Swapping residues in a minibinder against a bacterial zinc metalloproteinase

The target was an extracellular M10 family zinc metalloproteinase from Bacilli, possibly a single domain of it.

Target sequence: MKNKYSAKLGLTTLTVIFGLGLTPIANAKSIATPYSRSRWPHAQVTYVIQASSYERHVYQAAIQAWNATGHFKFVPGTTAHHQITLGTSNATSGQYYRLAGITFSTGYTNGYYTKAQVYLLTRNFVRYHYSYTDQVHVAEHELGHTIGLEHSRDRHSVMLADNRYNGISAADSAAVRLRYRLPVGRL

Starting binder sequence: MSEKEIKKKLLQLISFLHFNGVDTEPYYLKDKSDEEILKEVKKVVKEITGEDYDPEAIFNFLEM

Predicted starting complex, target first:
């Protein structure tokens, strides 16, 4: 079975110094979240949500989470003018049988994205009993792809290839900050 | 690319075509290698996205 959920790991509470008010914290090492050679020209994109009320709230929560990092901004667009579409699909068979979400990013050969399309596979959410919070984590993962993040092997990263339980980690947030300080093509 | 990487890429691009309104059933029925089908699919992707677009920037999915 390839599906593994992240367990909270690596936080060790140590009591080191009595009387000083310090609590030592042992931190697990994180793995830097990889990112694409491609990115948007600016750390900001316009979006439209094409989903029912439930998944609209899921997307809005995921957008708020990324915007709260301060390193990338998702801004509402209009039907006529936007860069990203955020939708849903009833696809459940063949290659879609075990997928939670799909992101398509298109761009120029110079490395700048011009468009992205995200689909949450809502029939699979029902089939596999994804909670609202699980769906927000999936939407955060797909939005991470639209920003330009790739799959991480860090068990705490939202960009884990089979993520269900992780929100945006510090490593994910740092990767966005770094990506948008570098020109396209540089890693 | 390994044969597994070619198949993964092919399925991703077929998915892109499907979600963009292309009839993709013929790609599942062809008696050709995955590499040959990938070349055909890449041409159709490029026709849809335009000659200035980079089709290697298309595809990401989250497994359950």
């Amino acid at each position: 079975m390839k599906n593994k959920y992240s367990a909270k790991l690596g936080l060790t509470t140590l009591t080191v110094i009595f009387g000083l008010g310090l609590t030592p914290i042992a931190n697990a090492k994180s793995i830097a979240t990889p990112y694409s050679r491609s990115r948007w020209p600016h750390a900001q994109v316009t979006y439209v949500i094409q989903a029912s009320s439930y998944e609209r709230h899921v997307y809005q929560a995921a957008i708020q989470a990324w915007n709260a990092t301060g390193h990338f901004k998702f801004v509402p667009g209009t039907t006529a003018h936007h860069q990203i579409t955020l939708g849903t699909s009833n696809a459940t068979s063949g290659q879609y049988y075990r997928l939670a979400g799909i992101t398509f990013s298109t761009g120029y050969t110079n490395g700048y994205y011009t468009k992205a399309q995200v689909y949450l596979l809502t029939r699979n959410f029902v089939r596999y009993h994804y909670s609202y919070t699980d769906q927000v984590h999936v939407a955060e993962h797909e939005l991470g792809h639209t920003i330009g993040l790739e799959h991480s092997r860090d068990r705490h990263s939202v960009m884990l290839a089979d993520n269900r339980y992780n929100g945006i980690s510090a490593a994910d947030s740092a990767a966005v900050r770094l990506r948008y300080r570098l020109p396209v093509g540089r890693l | 690319m390994s044969e597994k990487e070619i198949k993964k890429k092919l399925l991703q691009l077929i998915s892109f075509l499907h979600f963009n309104g292309v009839d993709t059933e013929p790609y599942y029925l062809k008696d050709k290698s995955d590499e040959e089908i990938l070349k055909e699919v890449k041409k159709v992707v490029k026709e849809i996205t335009g000659e200035d677009y980079d089709p290697e920037a298309i595809f990401n999915f989250l497994e359950m």

All structures and effects on binding were predicted by computation, and none was measured in an experiment.

1. Introducing F59L into the starting binder, the initial parent, was predicted to leave binding intact. On the binder's strand, F59 had only grazed the target's T103, F104 and S105, and leucine still brushed T103 and F104. The ring apparently contributed little in this pose, and the parent was kept.

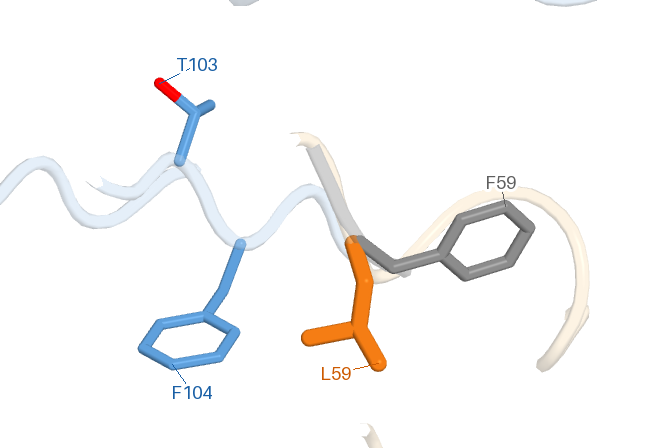
F59L beside target T103 and F104, with the old side chain in gray, the new one in orange and target residues in blue. Only one of the repeated predictions is pictured each time, with dashes for its possible hydrogen bonds; the text goes by what most predictions agree on, which may be fewer bonds.

2. When Y53M was introduced into the parent, modelled binding held steady. Y53, near the start of the strand, had lightly touched target G107 and T109. The flexible methionine packed against target G107 and Y108, but binder F16 lost its contact with target T106, which may have offset the gain.

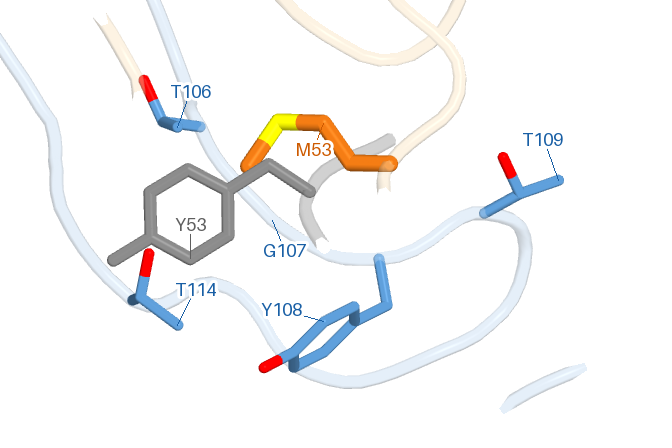
Y53M with target T106, G107, Y108, T109 and T114.

3. With F19A, binding dropped sharply, per the model. In the binder's first helix, F19 had nestled among target S89, Y96, I102, F104 and Y119. The alanine design could not be placed reliably, so its contacts were unknown. A methyl group probably left too much of this largely hydrophobic patch uncovered.

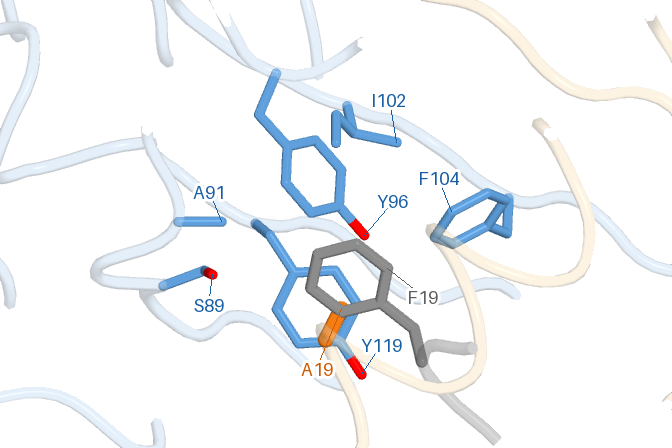
F19A with target S89, A91, Y96, I102, F104 and Y119.

4. I58K came out as a neutral swap for predicted binding. The strand residue I58 had packed on target S105 and hydrogen-bonded to it, backbone to backbone, whereas lysine found no consistent partner. New contacts may have compensated: binder H18 met target Y96, binder F59 met target T106, and binder F19 formed a backbone hydrogen bond with target Y119.

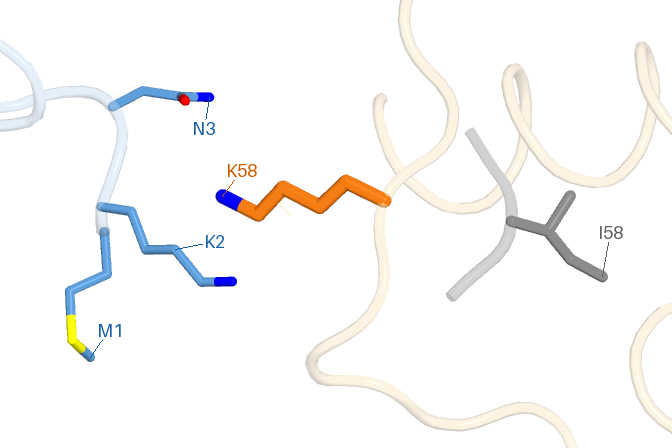
I58K, with the old binder overlaid on the new pose and target M1, K2 and N3 drawn.

5. Introducing E63A was expected to leave binding about the same. In the binder's tail, E63 had held target A161 through a backbone hydrogen bond. Alanine merely skimmed A161 and the nearby target loops, suggesting that neither the bond nor the negative charge was essential.

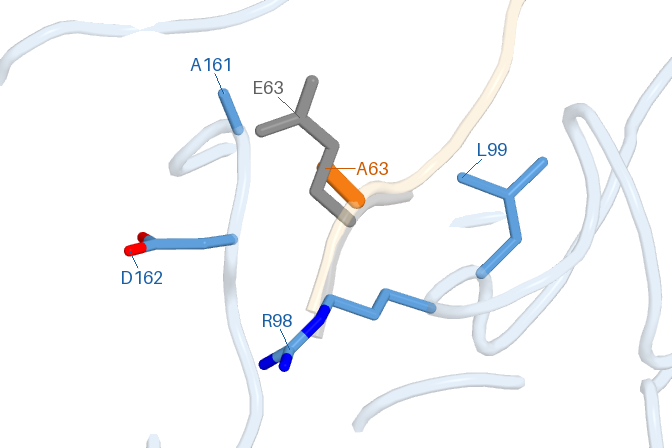
E63A with target R98, L99, A161 and D162.

6. When M64W was introduced, computed binding changed little. The terminal M64 had bonded to the backbone of target R98 and packed against R98, L99, A100, N124, Y128 and Y130. The bulkier tryptophan kept only the packing on R98, and neighboring tail contacts loosened. Gains elsewhere, including a hydrogen bond from binder Y53 to target T114, may have balanced these losses.

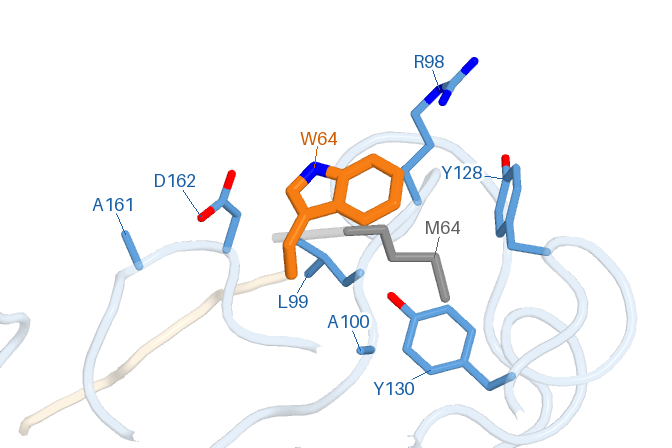
M64W with target R98, L99, A100, Y128 and Y130.

7. With F61I, binding held steady, per the model. At the end of the strand, F61 had rested on target L99 and I102, while the shorter, branched isoleucine made only glancing contacts. Binder L62 also lost part of its hold, and binder H18 gained contact with target Y96. The contacts did not clearly explain why so little changed.

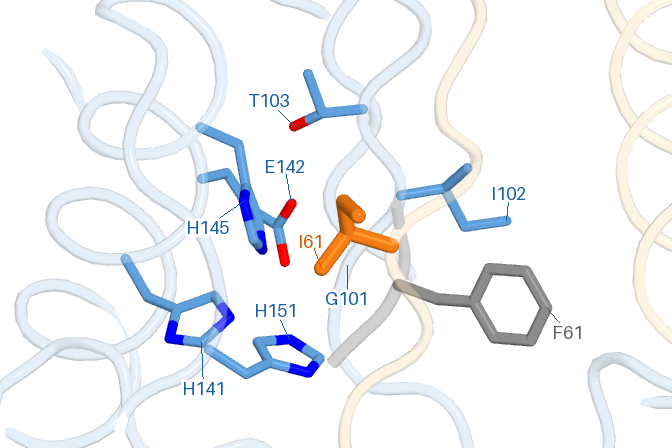
F61I with target I102, T103, H141, H145 and H151.

8. L62T proved a neutral swap in the prediction. In the tail, L62 had packed against target A100, V138, H141, D162 and N163. Threonine kept the backbone bonds to target A100 and G101, packed less widely, and hydrogen-bonded to target H141 and E142, both in the enzyme's zinc-binding motif. Polar bonds seemed to make up for the lost hydrophobic contact.

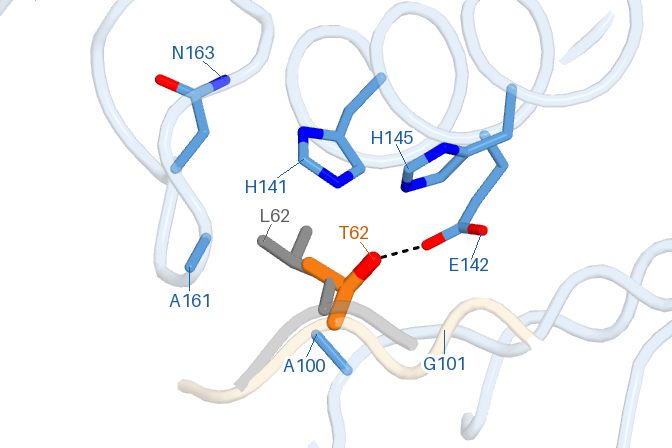
L62T with target A100, G101, H141, E142 and H145.

9. Introducing N20Y was predicted to lower binding greatly. N20, next to F19 in the first helix, had hydrogen-bonded to target Q117. No trustworthy pose emerged for the tyrosine design. Its long ring may have been unable to fit or to reproduce the bond made by a compact amide.

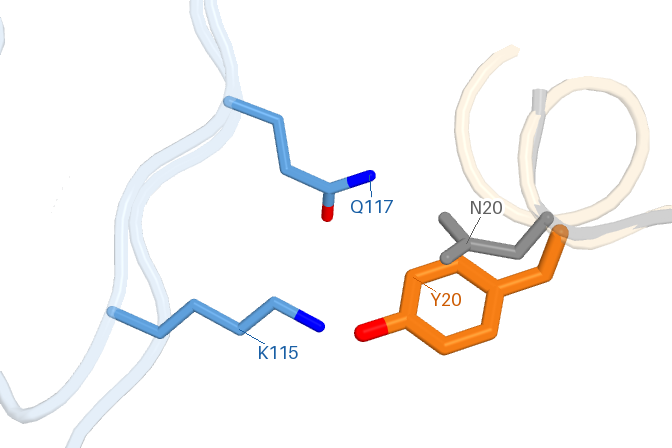
N20Y, overlaid on the parent's pose, with target K115 and Q117.

10. When M64R was introduced, modelled binding stayed level. Like methionine, arginine bonded to the backbone of target R98 and packed on R98, Y128 and Y130, but it gave up the other packing and brought a positive charge close to R98. That it and tryptophan were both tolerated suggested a permissive terminus.

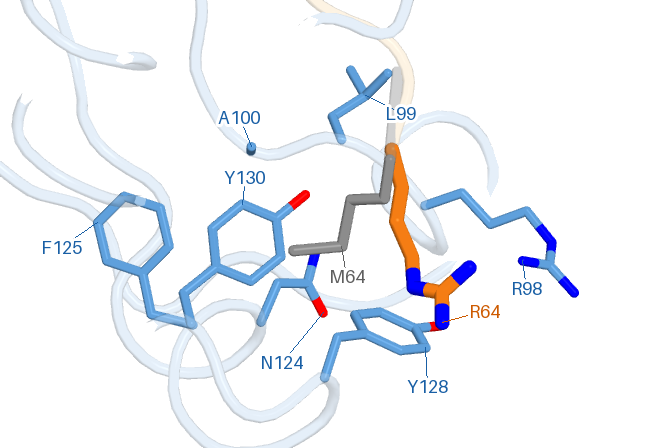
M64R with target R98, L99, Y128 and Y130.

11. With N20G, binding dropped, per the model, though less than with tyrosine. Glycine had no side chain to bond with target Q117, and it tends to destabilize helices. The pose was again uncertain, but losses with both a larger and a smaller residue suggested that asparagine's size and hydrogen bond mattered.

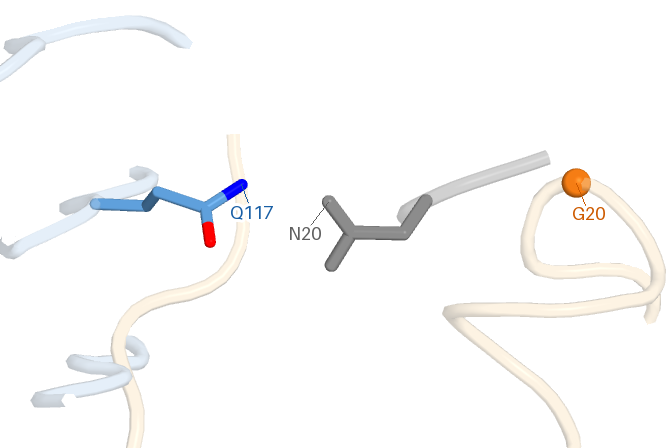
N20G, overlaid on the parent's pose, with target Q117.

12. F16P amounted to a large downgrade in predicted binding. F16 had packed on target F104 and T106 from the first helix, and the proline design yielded no dependable pose. Proline removed the ring and probably also distorted the helix carrying F19 and N20, and this swap could not separate those effects.

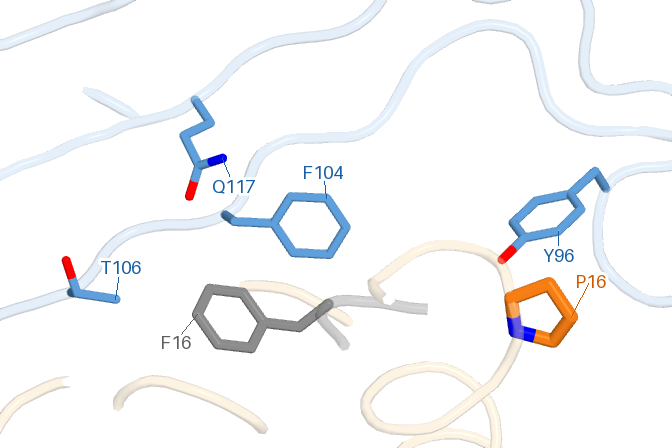
F16P, overlaid on the parent's pose, with target Y96, F104, T106 and Q117.

13. Introducing Y53F was predicted to leave binding intact. Without tyrosine's hydroxyl, the ring packed on target T106 instead of grazing G107 and T109, while binder L62 lost its backbone bond to target A100. As with methionine, extra packing here brought no net benefit.

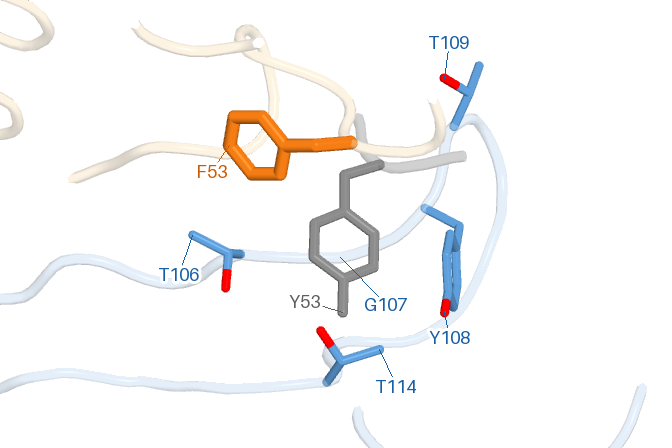
Y53F with target T106, G107, Y108 and T109.

14. When F19H was introduced, computed binding declined steeply, and the binder could not be positioned with any certainty. Histidine offered a ring, but one smaller and more polar than phenylalanine's. Together with the alanine result, this suggested that the patch around target Y96, I102 and F104 needed both bulk and hydrophobicity.

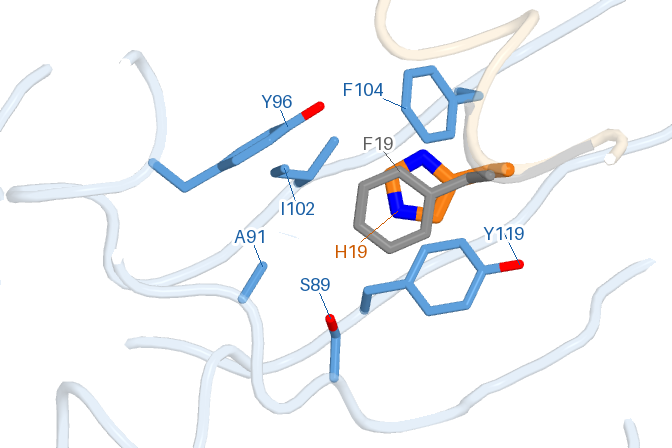
F19H, overlaid on the parent's pose, with target Y96, I102, F104 and Y119.

15. With I58H, binding rose, per the model, and this design became the parent. Histidine retained isoleucine's backbone bond to target S105 but not its packing there, so the contacts did not explain the gain. Since lysine had been neutral, simply removing a hydrophobic side chain was unlikely to be the reason.

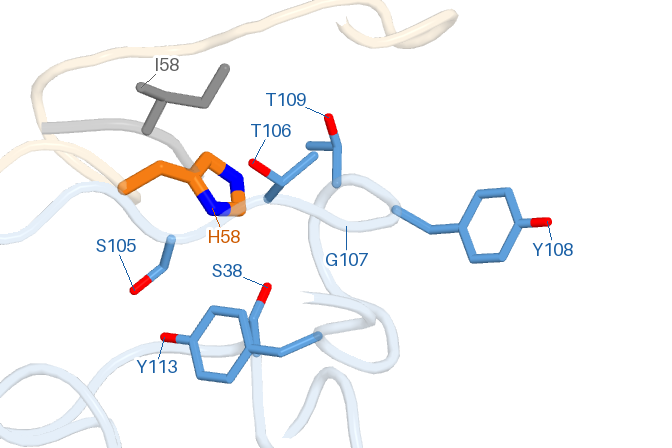
I58H with target S38, S105, T106, G107 and T109.

16. E63D was a neutral swap for the new parent's predicted binding and was not kept. The shorter acid preserved the tail's backbone bond to target A161. Binder H58 gained hydrogen bonds to target T109 and the backbone of S105, to no clear advantage. As with alanine, the side chain at position 63 seemed to matter little.

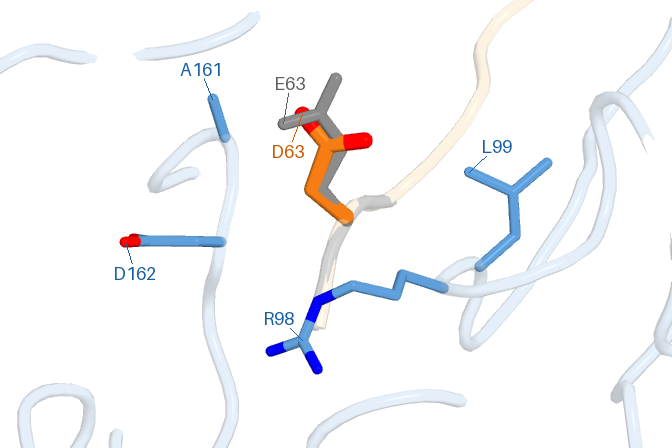
E63D with target R98, L99, A161 and D162.

17. Introducing Y53K was predicted to raise binding greatly, and it was carried forward alongside I58H. In the parent, Y53 had packed on target T106, whereas lysine just brushed target S38 and the pose shifted. Binder E56 took over from H58 as the backbone partner of target S105 and also bonded to target S36. Binder F19 gained a backbone bond with target Y119, while binder N60 let go of target T103 and binder F59 left target F104. The benefit probably came from this realignment of the strand more than from any contact of the lysine.

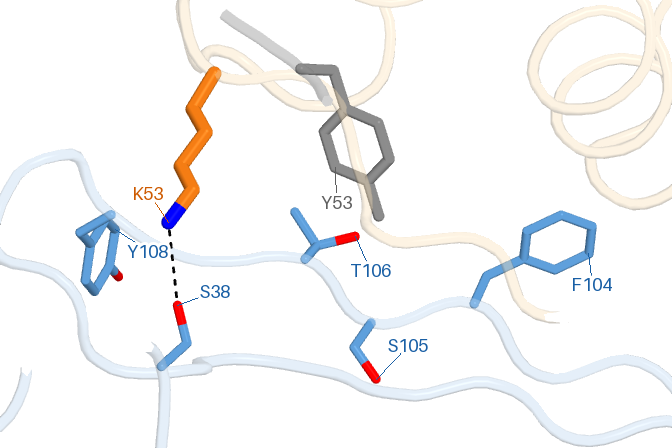
Y53K with target S38, F104, S105, T106 and Y108.

18. When P55V was introduced into that parent, modelled binding improved, and the swap was kept. P55 had only skimmed target S105 and T106, but valine packed against target F104. Binder K53 now rested on target T106, and binder D52 packed on target Y108 and paired with the backbone of T109, as binder E51 lost contact with target G107 and Y108. Valine suits strands better than proline does, which plausibly helped along with the hydrophobic contact.

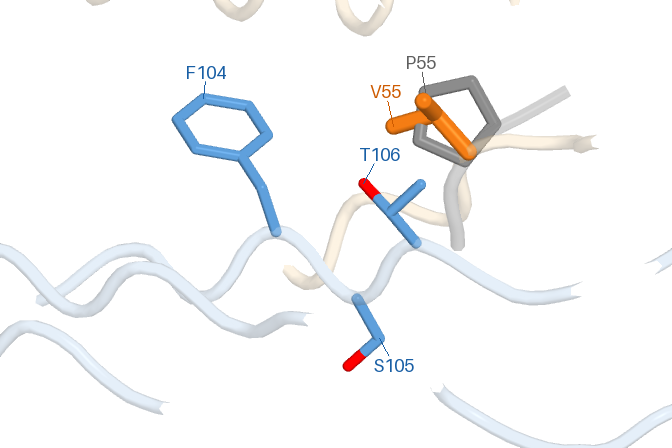
P55V with target F104, S105 and T106.

The best design combined I58H, Y53K and P55V. It was predicted to bind far better than the start, with a confidently modelled interface.

Final binder sequence: MSEKEIKKKLLQLISFLHFNGVDTEPYYLKDKSDEEILKEVKKVVKEITGEDKDVEAHFNFLEM

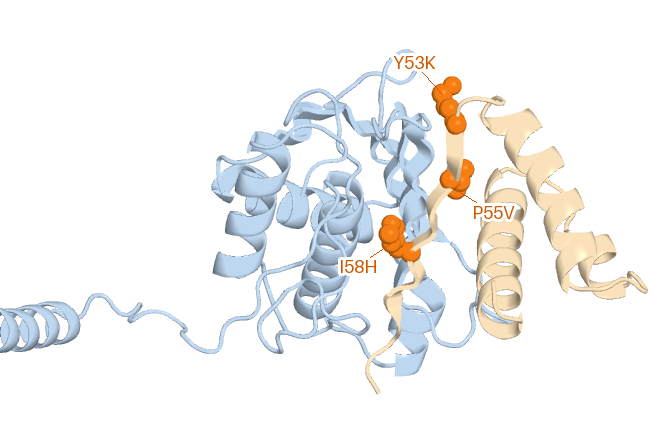
The whole final complex, with the target in pale blue, the binder in pale orange and the side chains that differ from the start as orange spheres.

The predictions favored a binder that gripped this target with both a helix and a strand. In the helix, they favored a large hydrophobic ring at position 19, against target Y96, I102, F104 and Y119, and a compact amide at 20 to bond with target Q117. Binder F16 on target F104, and binder S15 bonding to target Q95 and Y96, supported this anchor. The swaps to avoid were a small or polar residue at 19, tyrosine or glycine at 20, and proline at 16.

Along the strand, the predictions favored lysine at 53, a strand-forming hydrophobic residue at 55 and histidine at 58. In the final model, binder D52, D54, E56 and H58 paired through their backbones with target T109, G107, S105 and T103. The far end of the strand had slid by two residues, so that binder N60 hydrogen-bonded to target H141, E142, H145 and H151, and binder L62 occupied the former site of M64 by target L99, Y128 and Y130. Positions 59 and 61 to 64 tolerated the swaps tried, but only the earlier alignment was tested, and that tolerance might not carry over.